# Refining a minibinder against a Microbulbifer STAS/SEC14 domain protein

A helical glutamine stands out on this target, a STAS/SEC14 domain-containing protein from Microbulbifer: side chains from two helices of the starting 85-residue minibinder converge on it. All structures and outcomes here are computed, and none has been checked by experiment.

Target: MSFQIRYDSQNRVVRMLLYGEATYANRVEAVRQLVAKYGHLQPLRVFADVRRVSKMSMTLEEQQRYGVYLGQIPALYGARVAILNRAELNTTAVMRNKARDGGLVLHSFLTERAAMKWLTSAAEVPS

Starting binder: PSLSEIVEKIVSKYAKKLKAKENITLEDVEKTFLEVSEEIIKEAKKLEGGGGLSNDMRQRLFWIFAEVYFFLMGIYRRYLRRRRR

Co-folded model of the target and the binder:
């Protein structure tokens, strides 16, 4: 309804397209389906295209709760998530955590090429 | 200053406080995250003229909060590994 998930077997990357209205319920559902279908992958590499998200309907409290929820999902431990966003919404990665010790590593990108390069490389930090 | 610069400064401040604790609990992480996110919200409102937050800003904050929480959890998990000896 608000997302699609497919596996890119050539790159060994799960591809997510998120679109339309973002709600707490549909973002939790997207993660539940991601984990149910692909949570067994080691490593788990996710490319999430969010350029078509038009409305953020989550309250700030719900966004805070969602952050906490993500951090409690064991399957995301050690995963990489590349976010492809519109340039005007893109925020440079704010932490230099080398996620080998910390769990999910999430970075924003301006191009699919840069995102895929990072997701398929051994480097923990994008260049 | 940009939103990224503001977030980095706030997160760095609270990360130092969390790391300085003799014992770190999951409750400490969650409290720290709420404090960080609230400061980020205040600064985001200032960037947008002091009113409510635009849809675009709320979309940016969504991913920022996810990134911040995972960063703070990383501090906690590293602490746990060092304490399990």
């Amino acid at each position: 309804m608000s997302f699609q998930i497919r596996y890119d077997s050539q790159n060994r990357v799960v591809r997510m397209l998120l679109y339309g209205e973002a709600t707490y319920a549909n973002r939790v559902e997207a993660v539940r389906q991601l984990v149910a279908k692909y949570g067994h992958l080691q490593p788990l590499r996710v490319f999430a295209d969010v350029r078509r998200v038009s409305k953020m309907s989550m309250t700030l409290e719900e966004q805070q709760r969602y952050g906490v929820y993500l951090g409690q999902i064991p399957a995301l431990y050690g995963a990489r998530v590349a976010i492809l966003n519109r340039a005007e919404l893109n925020t440079t990665a704010v932490m230099r955590n080398k996620a080998r010790d910390g769990g999910l590593v999430l970075h924003s990108f301006l191009t699919e090429r840069a995102a895929m390069k990072w997701l398929t490389s051994a480097a923990e930090v994008p260049s | 200053p940009s939103l990224s610069e503001i977030v980095e400064k706030i997160v760095s401040k609270y990360a130092k406080k969390l790391k300085a604790k003799e014992n770190i609990t999951l409750e400490d992480v969650e409290k720290t995250f709420l404090e960080v996110s609230e400061e980020i919200i205040k600064e985001a409102k200032k960037l947008e003229g002091g009113g409510g937050l635009s849809n675009d800003m709320r979309q940016r904050l969504f991913w920022i909060f996810a990134e911040v929480y995972f960063f703070l959890m990383g501090i906690y998990r590293r602490y746990l590994r060092r304490r399990r000896r």

Mutations are always in the binder, and target residues are labelled as such. Each variant is built on and compared with the current lead, initially the starting binder.

## 1. Glu38→Asn + Asn55→Gln + Gln59→Phe

Glu38 hydrogen-bonds to target Gln64, Asn55 to the backbone of target Ser54 and Met56, and Gln59 touches target Leu89. The variant ranks higher and becomes the current lead. Asn38 keeps its bond, Gln55 keeps the one to target Met56, and Phe59 spreads across target Val53, Lys55, Met56 and Leu89. Covering this largely nonpolar patch plausibly helps, though no mutation is tested alone.

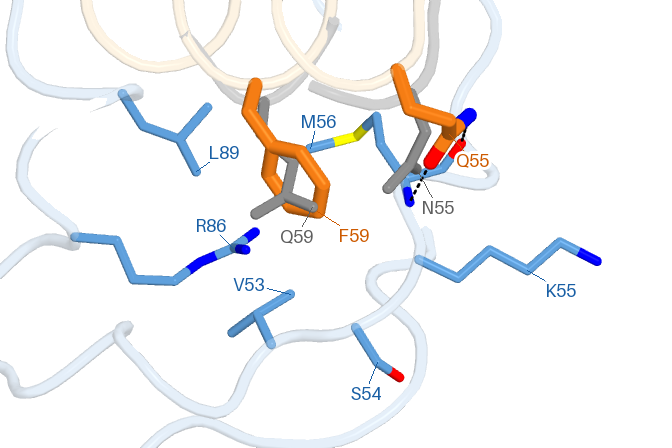
Gln59→Phe and Asn55→Gln near target Val53, Met56 and Leu89, with old side chains gray, new ones orange and target residues blue. Each close-up shows one of several predicted models, with close polar atoms joined by dashes; the text goes by what most predictions agree on, which may be fewer bonds.

## 2. Phe33→Arg + Ile41→Leu

Phe33 rests against target Gln64 and Val68, and Ile41 against target Leu60. Predicted binding is sharply reduced. Leu41 keeps its partner, but Arg33 retains only target Val68, and binder Ser37 loses its hydrogen bond to target Gln64. A flexible, charged chain may cover this surface less well than a ring.

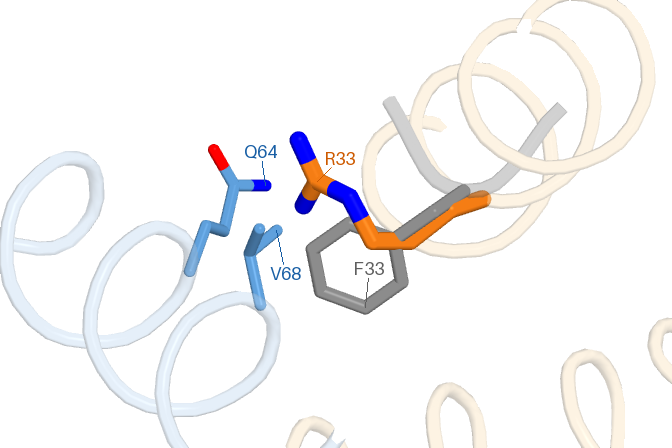
Phe33→Arg beside target Gln64 and Val68.

## 3. Leu34→Glu + Phe65→Tyr + Phe71→Tyr

Leu34 grazes target Gln64, Phe65 lies against target Gln63 and Gln64, and Phe71 meets target Met95. This combination comes out far behind in the prediction. Those contacts persist, and Tyr71 adds target Lys98, while binder residues 55, 58 and 60 lose interactions. Burying new polar groups could be costly, but the contacts reveal no clear culprit.

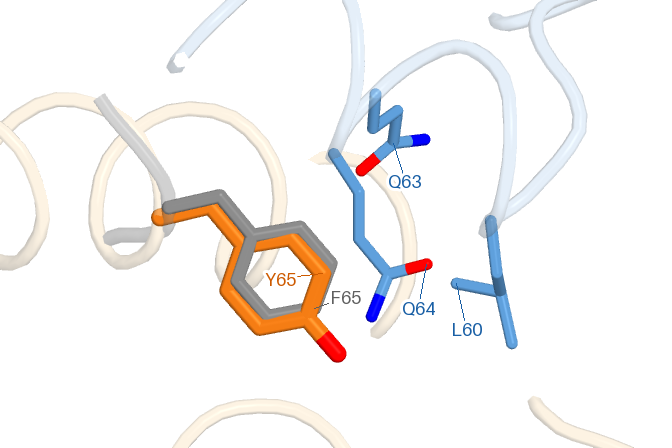
Phe65→Tyr near target Leu60, Gln63 and Gln64.

## 4. Gln55→Trp + Leu61→Met

Gln55 touches target Met56 and hydrogen-bonds to its backbone, while Leu61 skims target Leu60 and Gln63. The result is expected to be a much weaker binder. Met61 settles against target Leu60, and Trp55 still touches target Met56 but loses the bond. Bulk may be a poor substitute for polar pairing at this loop.

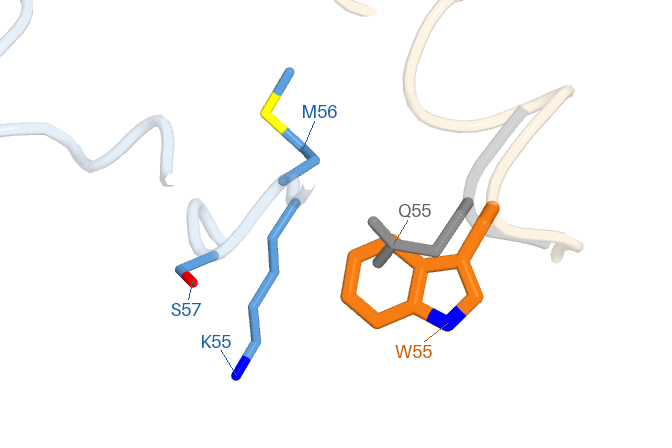
Gln55→Trp beside target Lys55, Met56 and Ser57.

## 5. Glu5→Ala + Ile41→Leu

Glu5 has no lasting target contact, and Ile41 leans on target Leu60. The pair is predicted to be very harmful. Neither position changes partners, although binder residues 55, 58 and 60 lose contacts. Leu41 is shared with variant 2, which casts suspicion on its different branching and means Arg33 cannot simply be blamed there.

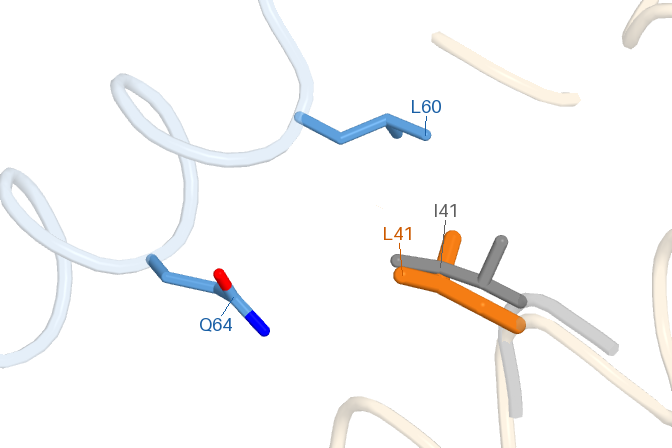
Ile41→Leu near target Leu60 and Gln64.

## 6. Arg58→His + Leu61→Val

Arg58 hydrogen-bonds to the backbone of target Met56 and Met58, and Leu61 sits at the fringe of target Leu60 and Gln63. The variant ranks lower. Val61 stays peripheral, while His58 touches target Met56 and Leu60 and bonds to target Gln63. Histidine is probably too short to supply arginine's bonds to the loop backbone.

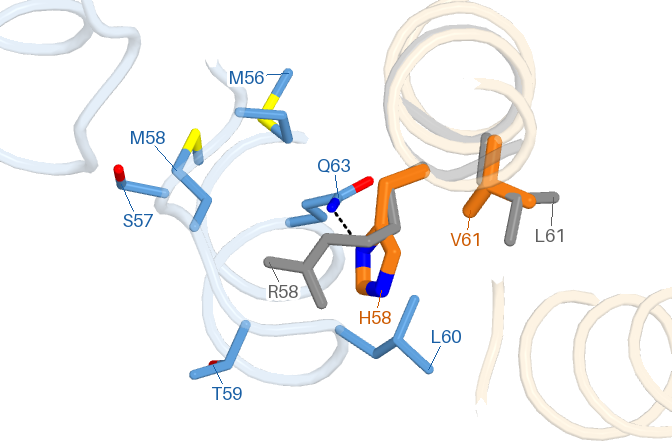
Arg58→His and Leu61→Val along target Met56, Met58, Leu60 and Gln63.

## 7. Glu30→Leu + Leu61→Phe + Phe70→Met

Glu30 hydrogen-bonds to target Gln72, Leu61 brushes target Leu60 and Gln63, and Phe70 nestles among target Leu70, Gly71, Leu76, Tyr77 and Leu104. Predicted binding is reduced. Leu30 reaches target Val68 and Phe61 target Leu60, but Met70 keeps only target Gly71 and Leu104. That hydrophobic hollow seems better filled by a broad ring.

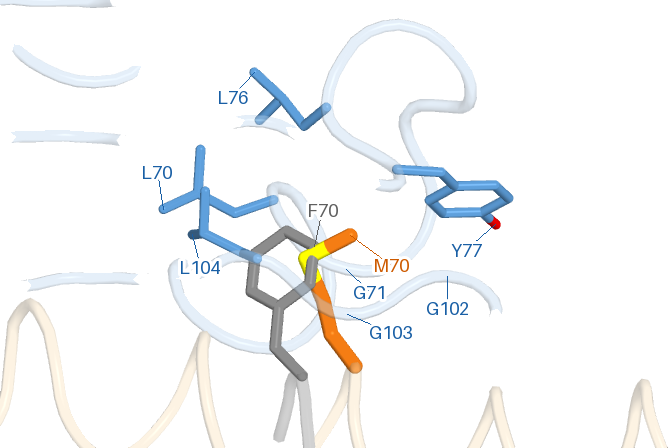
Phe70→Met among target Leu70, Leu76, Tyr77 and Leu104.

## 8. Trp63→Asp

Trp63 lies against the target's strand residues Ile83 and Leu106. This single mutation is predicted to be harmful. Asp63 gives up both contacts and hydrogen-bonds to target Asn85 and Ser108 instead. These bonds apparently cannot repay the cost of uncovering a hydrophobic surface and placing a charge beside it.

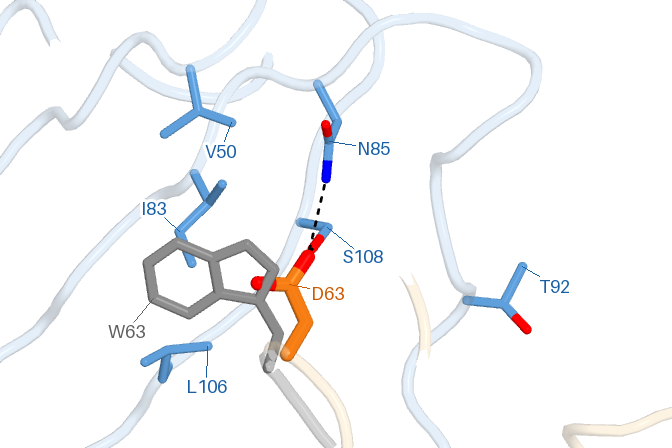
Trp63→Asp near target Ile83, Asn85, Leu106 and Ser108.

## 9. Phe33→Tyr

Phe33 covers target Gln64 and Val68 with its ring. The variant comes out ahead in the prediction and is now the current lead. Tyr33 preserves both contacts and adds a hydrogen bond to the backbone of target Gln64. The gain belongs to this mutation alone, probably because the hydroxyl finds a partner without sacrificing packing.

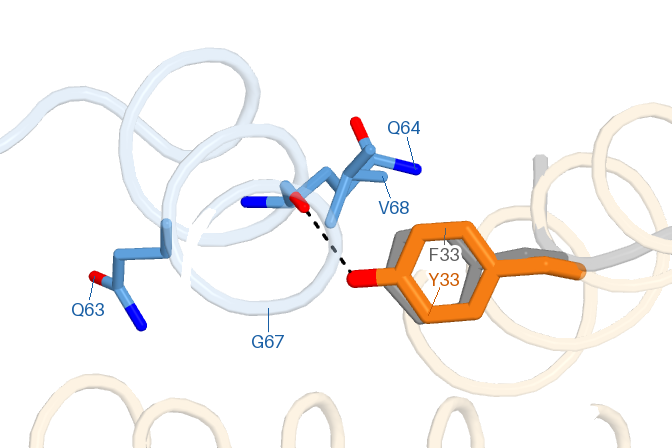
Phe33→Tyr beside target Gln64 and Val68.

## 10. Asn38→Phe + Phe62→Leu

Asn38 hydrogen-bonds to target Gln64, and Phe62 sits among target Met56, Met58, Gln63 and Tyr66. A weaker binder is expected. Phe38 loses the bond and hardly reaches the glutamine, while Leu62 keeps the same neighbours with less bulk. Either the missing bond or a looser fit could be responsible.

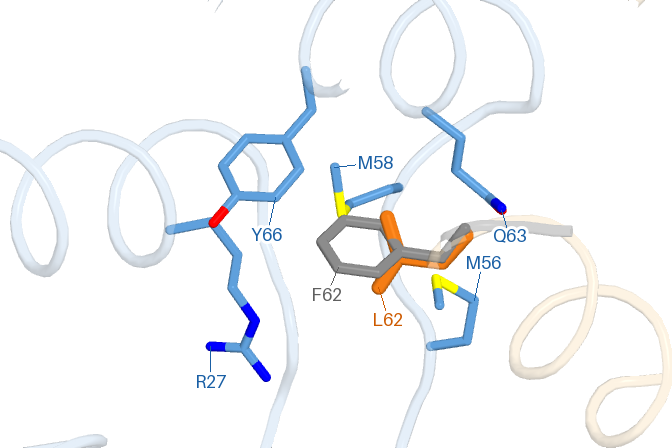
Phe62→Leu among target Met56, Met58, Gln63 and Tyr66.

## 11. Arg60→Asp + Glu67→Phe + Tyr69→Val

Arg60 bonds to the backbone of target Glu88 and touches target Leu89 and Thr91. Glu67 meets target Val94 and Leu106, and Tyr69 covers target Gly67, Val68 and Gly71. Predicted binding is essentially unchanged, so the current lead stays. Asp60 bonds to target Asn90, Phe67 contacts target Val94, Met95, Lys98 and Leu104, and Val69 touches target Gly67 and Leu70. These positions may be tolerant, or gains may offset losses.

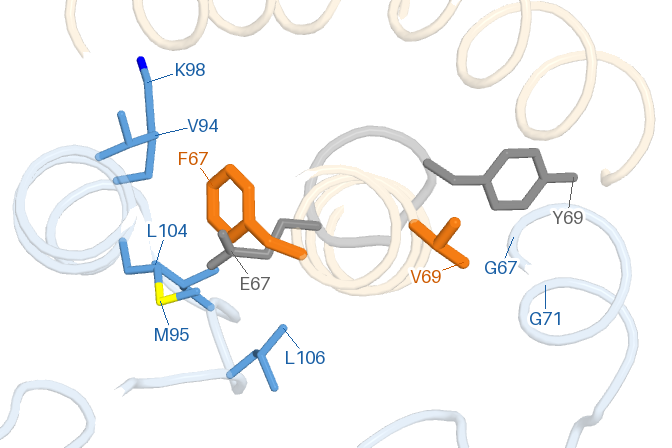
Glu67→Phe and Tyr69→Val near target Gly67, Val94, Met95 and Leu104.

## 12. Gln55→Lys + Arg58→Thr + Leu61→Tyr

Gln55 and Arg58 bond to the backbone of target Met56 and Met58 respectively, while Leu61 only grazes target Leu60 and Gln63. This set ranks lower. Tyr61 gains firmer contact with target Leu60, but Lys55 merely brushes target Ser54, and Thr58 touches target Met56 without bonding. Losing both anchors on the loop is the likely cost.

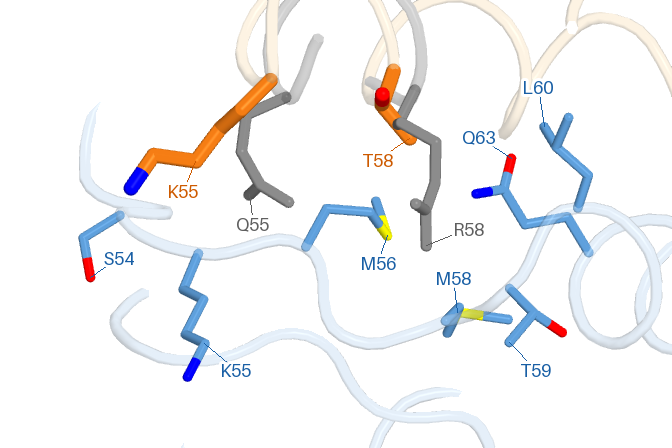
Arg58→Thr and Gln55→Lys along target Ser54, Met56 and Met58.

## 13. Gln55→Ala + Leu61→Tyr + Tyr69→Asp

Gln55 holds the backbone of target Met56, Leu61 lies near target Leu60, and Tyr69 spans target Gly67, Val68 and Gly71. The variant falls far behind in the prediction. No reliable bound arrangement emerges, so its contacts cannot be read. Alanine cannot make glutamine's side-chain bond, and aspartate would face a nonpolar surface; both may contribute.

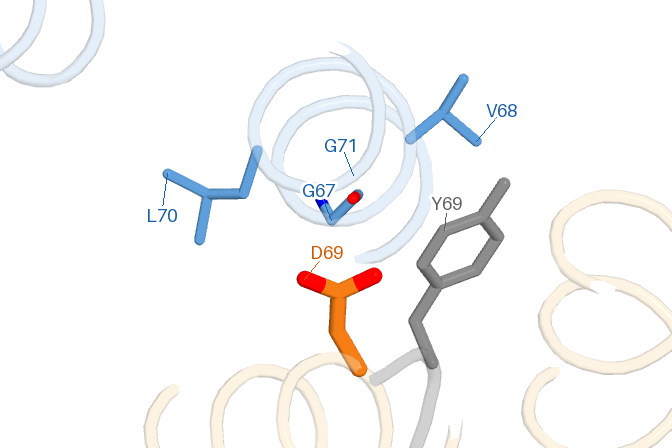
Tyr69→Asp near target Gly67, Val68 and Gly71.

## 14. Gln55→Glu + Glu67→Tyr + Ile75→Val

Gln55 bonds to target Met56, Glu67 touches target Val94 and Leu106, and Ile75 just reaches target Asp101. Together these mutations are predicted to be harmful. Glu55 keeps the backbone bond, and Val75 loses contact. Tyr67 shifts to target Met95 and Asn97, while binder Val11 and Phe71 lose that methionine, suggesting that the ring crowds its neighbours.

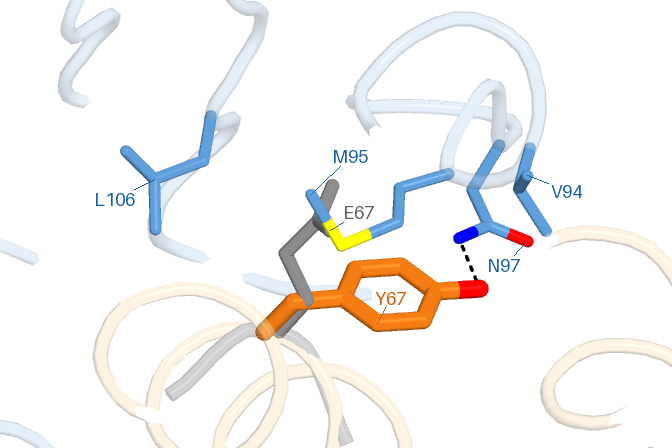
Glu67→Tyr near target Val94, Met95, Asn97 and Leu106.

## 15. Ala66→Ile + Tyr69→Phe

Ala66 scarcely reaches target Gly67 and Leu70, and Tyr69 lies over target Gly67, Val68 and Gly71. Predicted binding is improved, making this the current lead. Phe69 keeps the same partners, while Ile66 fits against target Tyr66, Leu70 and Leu106. The larger side chain appears to fill a hydrophobic gap that alanine leaves open.

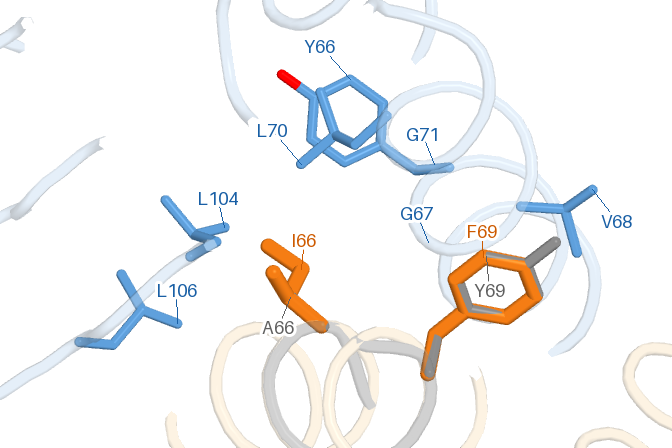
Tyr69→Phe and Ala66→Ile near target Tyr66, Gly67, Leu70 and Leu106.

## 16. Phe59→Tyr + Ile66→Ala

Phe59 contacts target Val53 through Met56 as well as Leu89, and Ile66 meets target Tyr66, Leu70 and Leu106. The variant ranks far lower. Tyr59 loses target Ser54 and Lys55, and Ala66 makes only glancing contacts. Reopening the gap probably hurts, and this hydroxyl, unlike that of binder Tyr33, finds no hydrogen bond to the target.

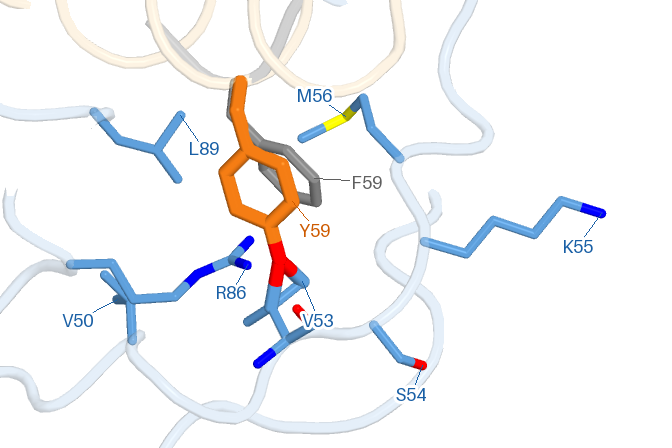
Phe59→Tyr among target Val53, Lys55, Met56 and Leu89.

## 17. Glu30→Ser + Arg60→Thr + Phe69→Tyr

Glu30 now skims target Val68, Arg60 engages target Glu88 and Leu89, and Phe69 covers target Gly67, Val68 and Gly71. The set is predicted to be about harmless, and the current lead stays. Ser30 has no steady contact, Thr60 touches target Thr91, and Tyr69 matches the phenylalanine's contacts. This hints that Ile66 supplies most of the gain in variant 15.

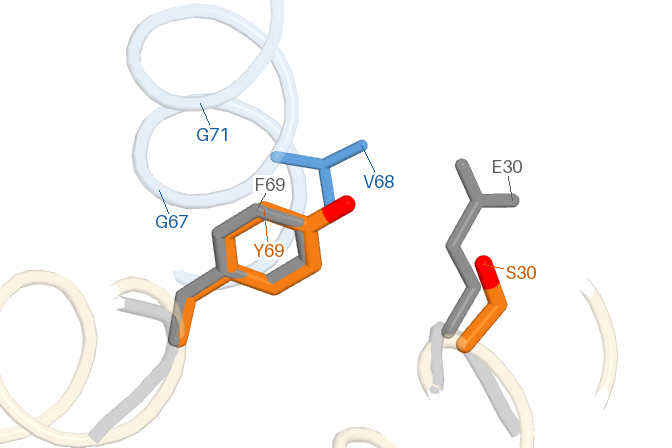
Phe69→Tyr and Glu30→Ser near target Gly67, Val68 and Gly71.

## What this target wants from a binder

The best design is variant 15, which ranks far above the start and has a confidently predicted interface. It carries Phe33→Tyr + Glu38→Asn + Asn55→Gln + Gln59→Phe + Ala66→Ile + Tyr69→Phe.

Final binder: PSLSEIVEKIVSKYAKKLKAKENITLEDVEKTYLEVSNEIIKEAKKLEGGGGLSQDMRFRLFWIFIEVFFFLMGIYRRYLRRRRR

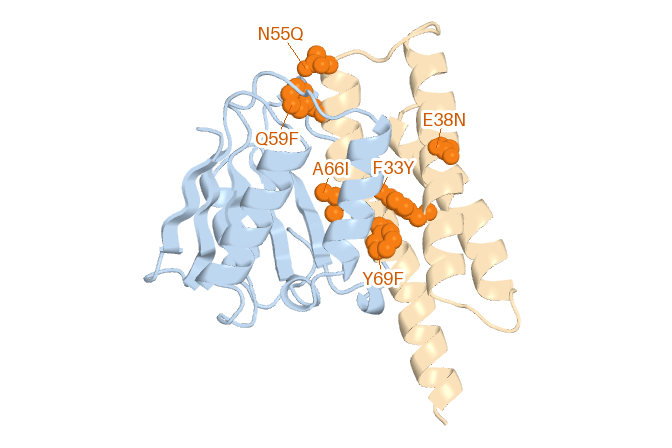
The final complex, with the target pale blue, the binder pale orange and side chains that differ from the start as orange spheres.

The predictions favor a hydrophobic face on the binder's third helix: Phe59 against target Val53 and Leu89, Phe62 by target Met58, Trp63 over target Ile83 and Leu106, Ile66 against target Tyr66 and Leu70, and Phe70 by target Leu104.

Around that face, they favor well-placed hydrogen bonds. Binder Gln55 and Arg58 reach the backbone of the target's Met56–Met58 loop, while Tyr33, Ser37 and Asn38 surround target Gln64. Binder positions 30 and 60 look more forgiving, and 69 accepts either phenylalanine or tyrosine.

The predictions argue against putting charge on the hydrophobic face, shrinking its side chains, or adding hydroxyls that lack partners. Variants with Leu41 or a replacement for Leu61 also rank lower, though always alongside other mutations. Only the benefit of Tyr33 and the cost of replacing Trp63 with aspartate are isolated by single mutations.